# Side-chain recognition between a minibinder and RecO

The target was a RecO protein from Candidatus Yanofskybacteria, a member of a family of DNA repair proteins.

Target sequence: MARTKAIIVKKQHTNENDQILTCYTEEFGKITAIAKSVLKRTSLQSMHLDIFNLVDFELIDSKNMPIIASTHTESAFPNLKKSMPAIEAAGYFAREIDQTMFENERDDKMWSFLVKVFTGLDQNASDRTRLNDFFSQNREELIRVSGY

Starting minibinder, 79 residues: NEVLEFLDFLDNFFTNMTEQLPLLVDDFAEGKGDIFRNLSPRERRRVRRLIERLVRRAYRSGELSDDEYDYLMRRLRRR

A model of the two together, with the target as the first chain:
């Protein structure tokens, strides 16, 4: 069993009510992990797996993708989730993770950057000017961190 | 295109975060968000249809009351 912090950026449901999560993790970089419906305890446990949450995962290795055994929410970023401009900005970074990042490759600089981004989007969510400035600066910083 | 890429994000996020649907509807109806400000008429109709599907899905799943559903649908029709 392995542990890692993760930011959840995408959630898809299967026909069996399992949840497939796209995450950027501290220990493994971008991964896809599954929360099996048979391992759920209550509907309240699914709230730990909300999109944009910073969580701490316990993962079980499996043949296909890691299975999420337990989750603890470190930050839910509630101000981000109540602000449409902040959701849009977070969506930009979520799409970059989902569509352009690949391979189970740990990258400590990218992890630290993404934690900073989602934390800052939450902290600036109610101030449109500060939010726009923060977003613009970190869009540019993403290019540098990505090695472009 | 950039609009199409963002529609997939909106679909995924708001399908999974239905409590935040009113934010999306209100921002769309007012035309204030960056993604809603510069839409062509065709793009705006596509975005409206996506948001309507999200609202109807949330209603049918029991996540919206009748009053919430009526409010959100009225906001979407005000174009």
């Amino acid at each position: 069993m392995a542990r890692t912090k993760a930011i959840i950026v995408k959630k898809q449901h299967t026909n069996e009510n399992d949840q497939i999560l796209t995450c950027y993790t501290e220990e493994f970089g971008k991964i896809t992990a599954i929360a099996k419906s048979v391992l759920k305890r209550t509907s309240l446990q699914s709230m730990h797996l909300d999109i944009f949450n910073l969580v701490d995962f316990e993962l079980i290795d499996s043949k296909n993708m890691p299975i999420i055994a337990s989750t603890h929410t470190e930050s839910a970023f509630p101000n981000l989730k109540k602000s449409m401009p902040a959701i849009e900005a977070a969506g930009y970074f979520a799409r970059e993770i989902d569509q352009t990042m690949f391979e189970n490759e740990r990258d400590d600089k990218m992890w630290s950057f993404l934690v900073k981004v989602f934390t800052g989007l939450d902290q600036n969510a109610s101030d449109r000017t500060r939010l726009n400035d923060f977003f613009s600066q970190n869009r540019e910083e993403l290019i540098r961190v990505s090695g472009y | 295109n950039e609009v199409l890429e963002f529609l997939d994000f909106l679909d995924n996020f708001f399908t999974n975060m239905t409590e935040q649907l009113p934010l999306l509807v209100d921002d769309f109806a007012e035309g204030k968000g960056d993604i809603f400000r510069n839409l062509s008429p065709r793009e705006r109709r596509r975005v409206r249809r996506l948001i309507e599907r999200l609202v109807r899905r949330a209603y049918r799943s029991g996540e919206l009351s009748d009053d919430e559903y009526d409010y959100l649908m009225r906001r979407l029709r005000r174009r």

The target site combined a helical face, including Met84, Ile87, Glu88, Gly91 and Arg95, with a neighboring strand and loop region around Lys11, Ile51 and Phe52. All structures and effects described here came from computation, not experiment. Each candidate was made by mutating the best binder so far, the current lead, and was compared with it.

## 1. Gln20Gly

Gln20, in the binder's second helix, rested against target Lys81. With glycine the candidate ranked far worse. No reliable binding pose emerged, perhaps because glycine both removes the contact and loosens helices.

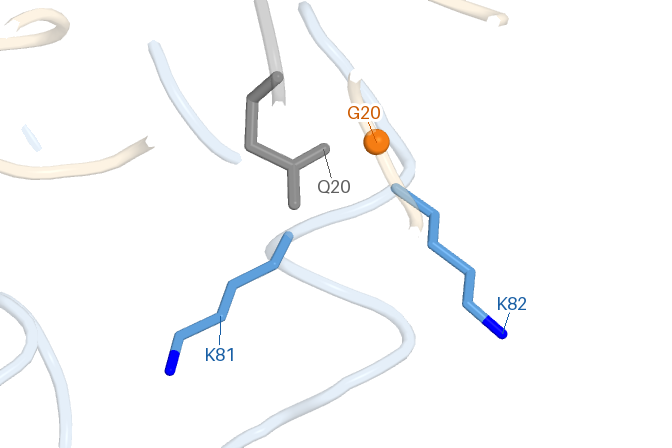
Gln20Gly near target Lys81 and Lys82, with the old side chain gray, the new residue orange and target residues blue. The close-ups each come from a single predicted structure, whose polar contacts are dashed; the text goes by what most predictions agree on, which may be fewer bonds.

## 2. Phe14Tyr

In the binder's first helix, Phe14 lay against target Met84 and Ile87. Adding a hydroxyl was predicted to be very harmful. The pose became uncertain, suggesting that this nonpolar patch accommodates a polar group poorly.

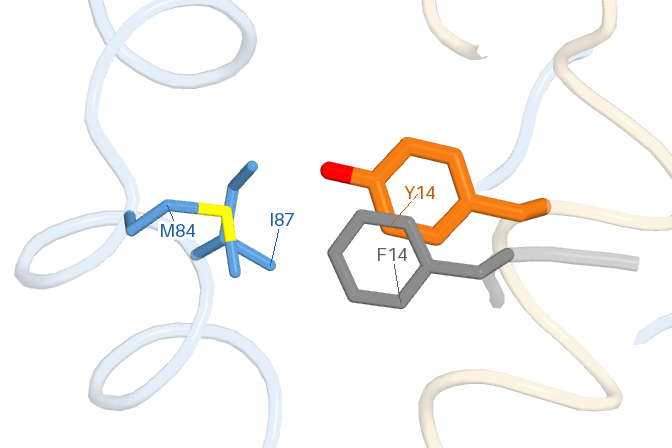
Phe14Tyr beside target Met84 and Ile87.

## 3. Phe6Pro

Phe6, also in the first helix, covered target Glu88 and Gly91. The calculation strongly disfavored proline and found no dependable pose. Proline lacks a backbone NH and probably disturbed the helix, besides removing the aromatic ring.

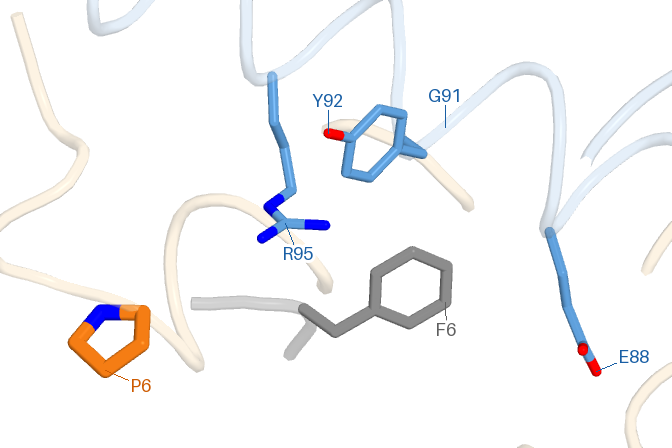
Phe6Pro, overlaid on the earlier pose, near target Glu88, Gly91 and Arg95.

## 4. Glu5Phe

Binder Glu5 formed a salt bridge with target Arg95. Phenylalanine was predicted to be harmless but no improvement, and the lead was kept. The ring lay against Arg95, apparently compensating for the lost charge pair.

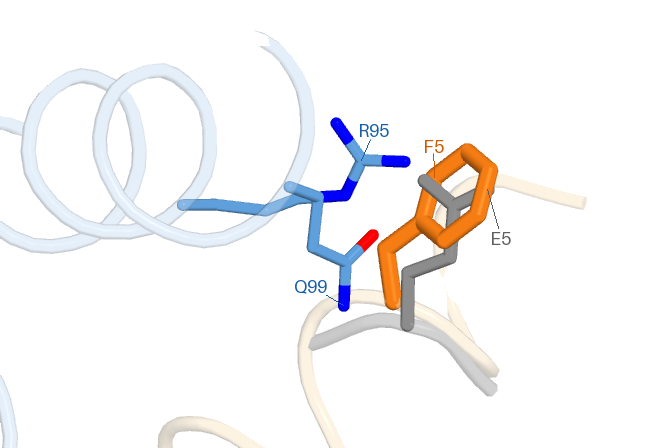
Glu5Phe beside target Arg95 and Gln99.

## 5. Leu54Ile

Leu54, in the binder's third helix, had no lasting contact with the target. The isoleucine candidate ranked better and became the current lead. Ile54 also stayed clear of the target, so interface contacts did not explain the gain.

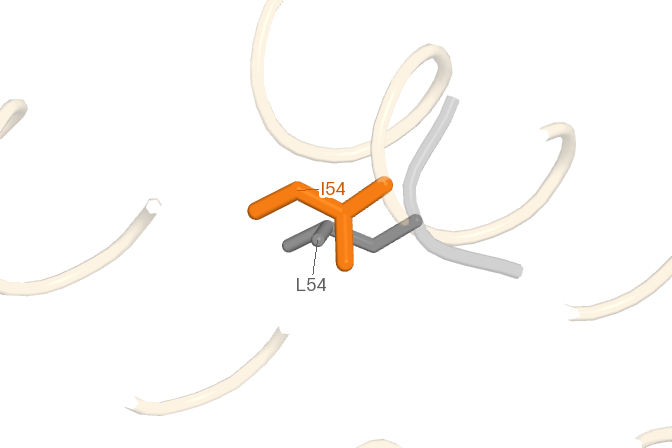
Leu54Ile, with no target residue close enough to draw.

## 6. Phe13His

Binder Phe13 nestled against target Ile51, Phe52 and Ile87. Histidine was predicted to destabilize the complex severely. No trustworthy pose remained; a smaller, polar ring probably suited this hydrophobic cluster poorly.

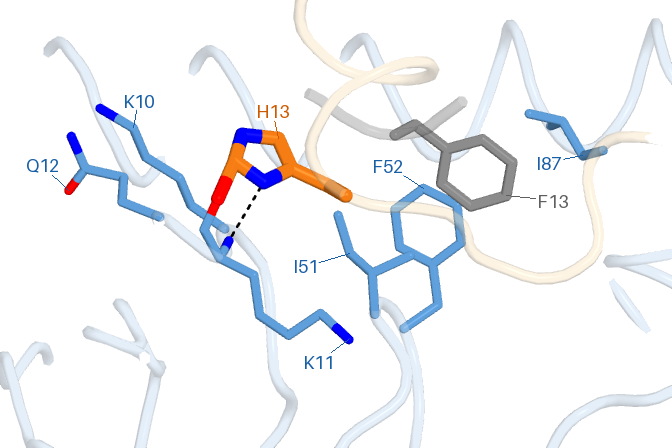
Phe13His near target Ile51, Phe52 and Ile87.

## 7. Phe36Leu

Phe36, in a binder loop, made no persistent target contact. Leucine ranked worse and was set aside. It only grazed target Glu88, while binder Phe6 lost contact with target Gly91 and binder Phe9 with target Ala94, hinting at a shifted first helix.

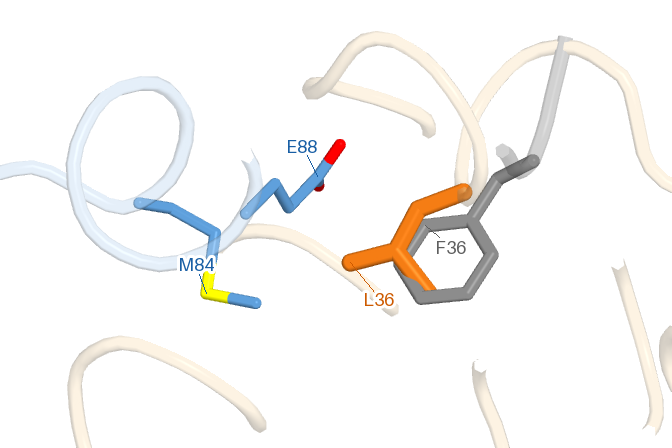
Phe36Leu near target Met84 and Glu88.

## 8. Leu23Ile

From the binder's second helix, Leu23 touched target Lys82 and Met84. Its isomer was predicted to be highly damaging. The candidate could not be placed reliably, possibly because branching nearer the backbone compromised the fit or the helix.

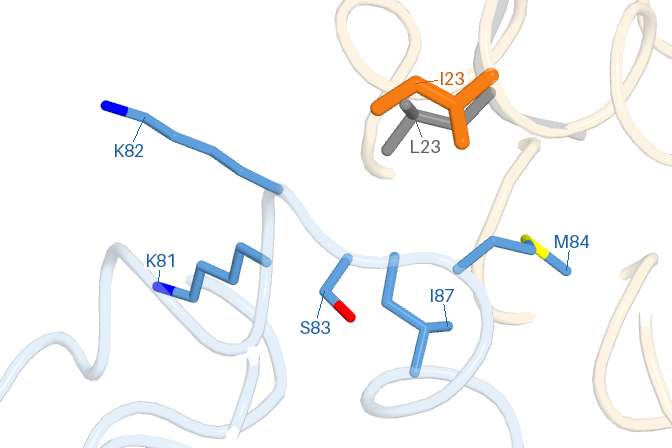
Leu23Ile, overlaid on the earlier pose, near target Lys82 and Met84.

## 9. Met17Gln/Asp34Met/Phe36Leu

Three binder loop positions changed together. Met17 had touched target Asp50 and Lys81, and Phe36 had no stable partner. Asp34 had formed a salt bridge with target Arg128 but sat near the like-charged Glu88.

The combination was predicted to be advantageous and became the current lead. Gln17 contacted target Asp50 and Ile51, hydrogen-bonding to the latter's backbone. Met34 lay against target Glu88, Ala89 and Phe135, while Leu36 merely brushed Glu88. The binder backbone gained hydrogen bonds to Glu88 from residues 34 and 35, and to Arg128 from Lys32, although binder Asn16 left target Ile51.

Relief of charge repulsion may have let the loop settle, but no single mutation could be credited. Phe36Leu, unfavorable alone, was carried forward with the others.

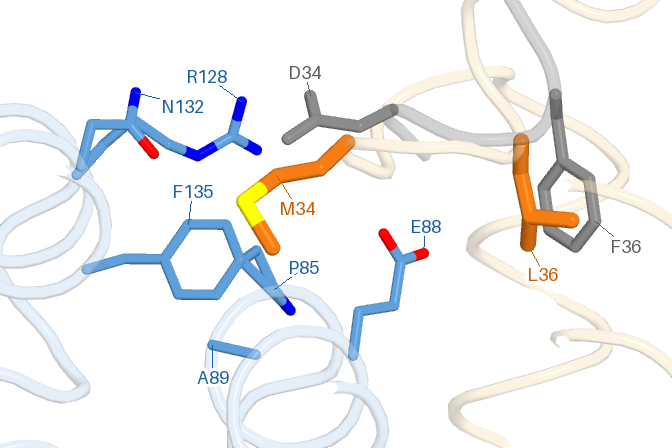
Asp34Met and Phe36Leu near target Glu88, Ala89, Arg128 and Phe135.

## 10. Met34Arg

Binder Met34 contacted target Glu88, Ala89 and Phe135. Arginine was strongly disfavored by the calculation. It kept the backbone bond to Glu88 and the Phe135 contact, but lost Ala89 and approached target Arg139; the bond from binder Lys32 to target Arg128 also disappeared. Flanked by charges of both signs, this spot seemed to suit a neutral side chain.

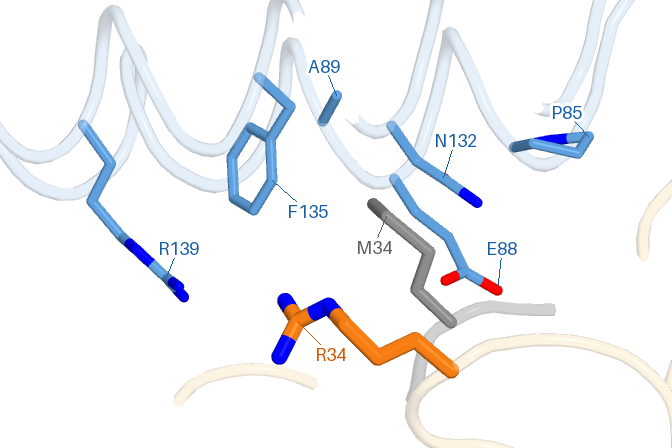
Met34Arg near target Glu88, Phe135 and Arg139.

## 11. Asp27Tyr

Asp27, in the binder's second helix, touched target Met84 near the like-charged Glu88. Tyrosine was predicted to be harmful. It contacted target Met84 and Pro85 and hydrogen-bonded to Glu88, but binder Glu5, Lys32 and Met34 lost their respective interactions with target Arg95, Arg128 and Ala89. The bulky ring may have nudged the binder out of position.

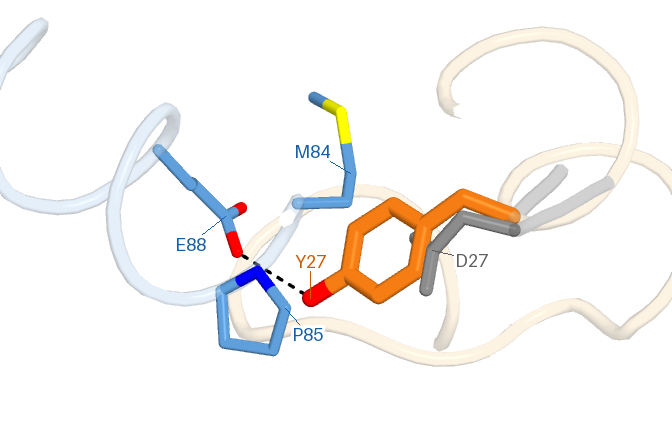
Asp27Tyr beside target Met84, Pro85 and Glu88.

## 12. Glu5His/Phe13Met/Leu23Gln

Binder Glu5 paired with target Arg95, Phe13 met the Ile51, Phe52 and Ile87 cluster, and Leu23 touched target Lys82. This candidate ranked far worse and had no well-defined pose. Positions 13 and 23 had already proved sensitive, but the blame could not be apportioned.

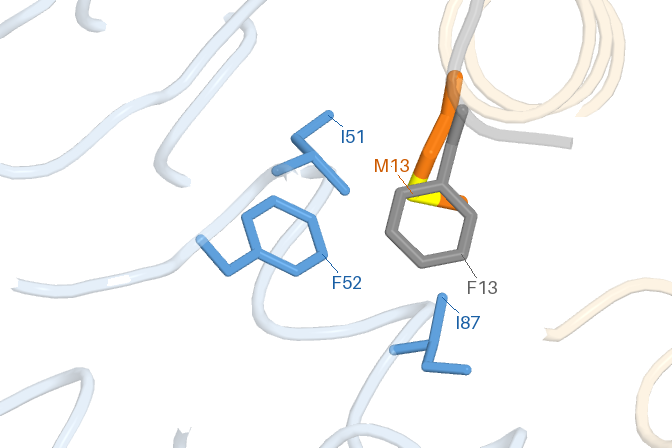
Phe13Met near target Ile51, Phe52 and Ile87.

## 13. Phe9Met

Phe9, in the binder's first helix, spanned target Phe52, Ile87 and Gly91. Methionine was predicted to destabilize the complex markedly. It reached Glu88 and Gly91 but abandoned Phe52 and Ile87, suggesting that hydrophobicity without the ring's shape was insufficient.

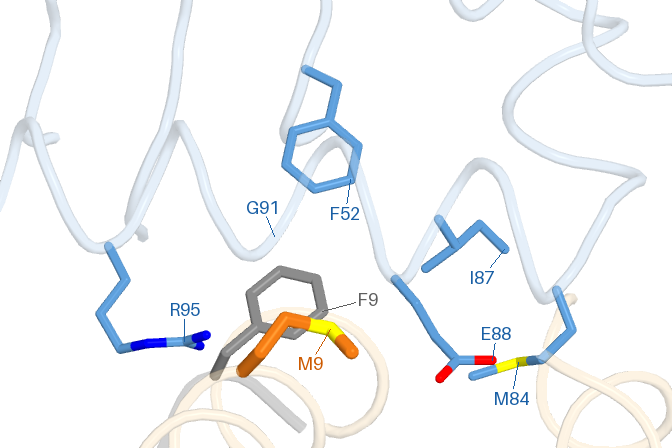
Phe9Met near target Phe52, Ile87, Glu88 and Gly91.

## 14. Phe6Asn/Phe9Asp/Asn16Trp

In the binder's first helix, Phe6 touched target Glu88 and Phe9 covered target Phe52, Ile87 and Gly91. Asn16 hydrogen-bonded to target His13 and the Lys11 backbone. Together, the mutations were predicted to be very damaging.

Asn6 and Asp9 both engaged target Arg95, by a hydrogen bond and a salt bridge respectively. Trp16 kept the backbone bond and spread over target Lys11, His13, Gln19 and Ile51. These gains probably could not repay the loss of two phenylalanines, though individual effects were unresolved.

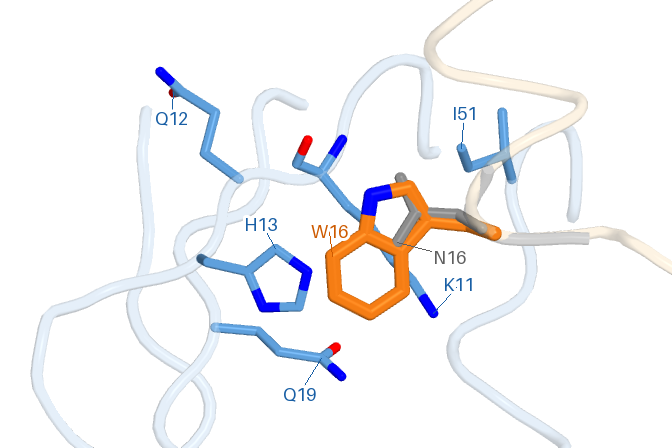
Asn16Trp near target Lys11, His13, Gln19 and Ile51.

## 15. Phe9Gln

Binder Phe9, lying across target Phe52, Ile87 and Gly91, was changed to glutamine. The calculation heavily disfavored this candidate. Gln9 touched only target Arg95. Like methionine, it left Phe52 and Ile87, the likely cause of the decline despite new contacts elsewhere.

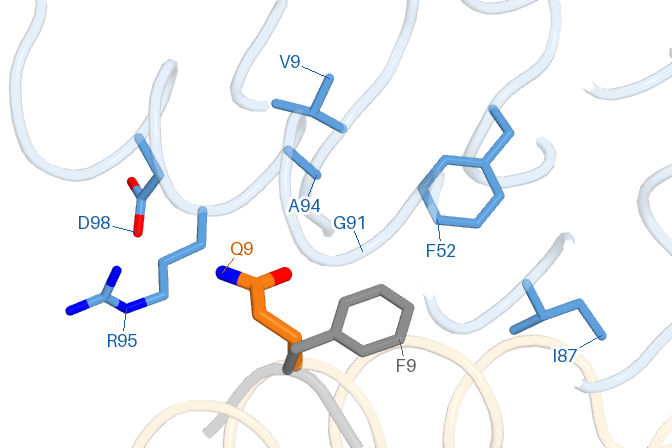
Phe9Gln near target Phe52, Ile87, Gly91 and Arg95.

## 16. Glu5Tyr/Phe6Lys/Leu23Asp

Binder Glu5, Phe6 and Leu23 contacted target Arg95, Glu88 and Lys82, respectively. Their joint replacement ranked much worse, with no credible pose. Lys6 and Asp23 offered charges opposite to their target neighbors, but losing nonpolar contact may have mattered more. None of these mutations was tested alone.

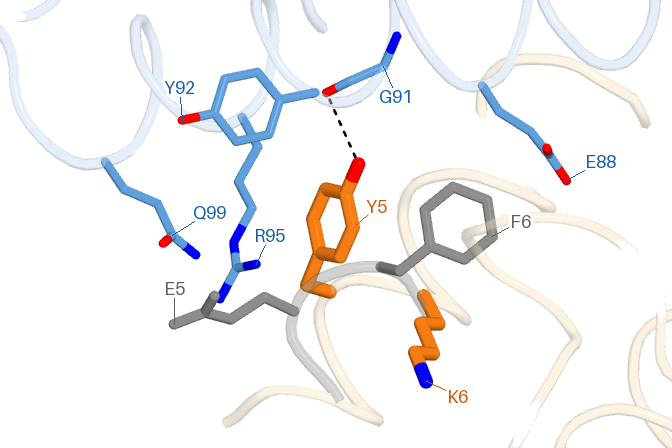
Glu5Tyr and Phe6Lys near target Glu88, Gly91 and Arg95.

## 17. Lys32Leu

In the binder loop, Lys32 hydrogen-bonded through its backbone to target Arg128. Leucine was predicted to be severely harmful, and the pose was left uncertain. A backbone contact did not explain such sensitivity to the side chain.

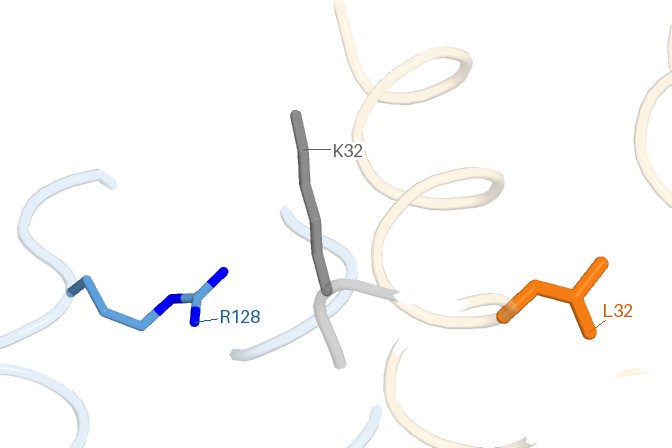
Lys32Leu, overlaid on the earlier pose, near target Arg128.

## 18. Glu5Asp

Binder Glu5 leaned against target Arg95 and formed a salt bridge with it. The shorter acid was predicted to be helpful and became the current lead. Asp5 hydrogen-bonded to target Gln99 instead, and binder Leu36 reached target Met84. Binder Asp27 no longer sat close to target Glu88, while Lys32 lost its bond to target Arg128. A small repositioning may explain the gain; as with Glu5Phe, the salt bridge appeared dispensable.

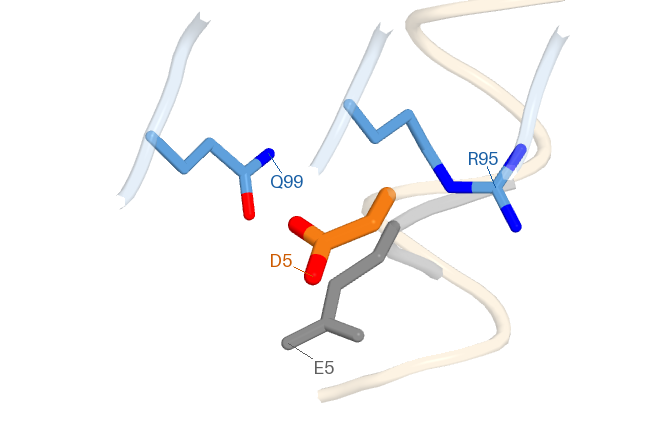
Glu5Asp beside target Arg95 and Gln99.

## What the target asks of a binder

The best design, Glu5Asp/Met17Gln/Asp34Met/Phe36Leu/Leu54Ile, ranked far better than the start, with a confidently predicted interface.

Final sequence: NEVLDFLDFLDNFFTNQTEQLPLLVDDFAEGKGMILRNLSPRERRRVRRLIERIVRRAYRSGELSDDEYDYLMRRLRRR

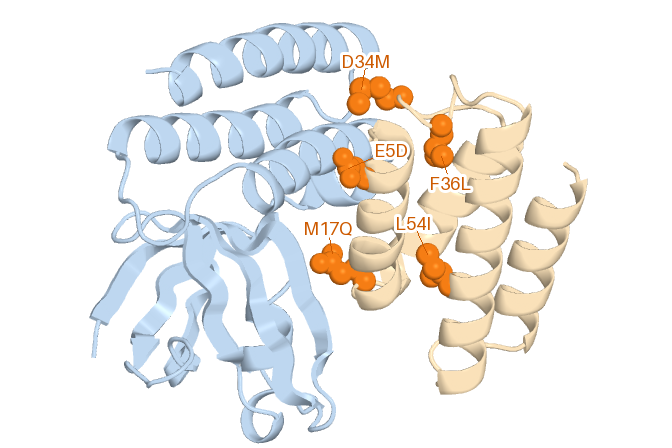
The final complex, with the target pale blue, the binder pale orange and the changed side chains as orange spheres.

The predictions favored an aromatic face on the binder's first helix. Phe9, Phe13 and Phe14 covered the target's hydrophobic patch of Ile51, Phe52, Met84 and Ile87, with Phe6 alongside at Glu88. In the binder's second helix, they favored keeping Gln20 and Leu23 against target Lys81 and Lys82, and the compact Asp27 at Met84.

Around this core, the preferred binder had a short acid at position 5 reaching target Gln99, while Asn12, Asn16 and Gln17 bonded to the target backbone at Lys11 and Ile51. Its loop presented a neutral Met34 to target Ala89 and Phe135, and backbone hydrogen bonds to Glu88. Gln17, Met34 and Leu36 were favored as a set, and Ile54 and Lys32 for reasons the contacts left unclear.

The calculations argued against replacing the interface phenylalanines, even conservatively, and against glycine or proline at the helical contacts tested. They also disfavored isoleucine at binder position 23, tyrosine at 27 and arginine at 34. New polar contacts did not rescue candidates that gave up the aromatic core.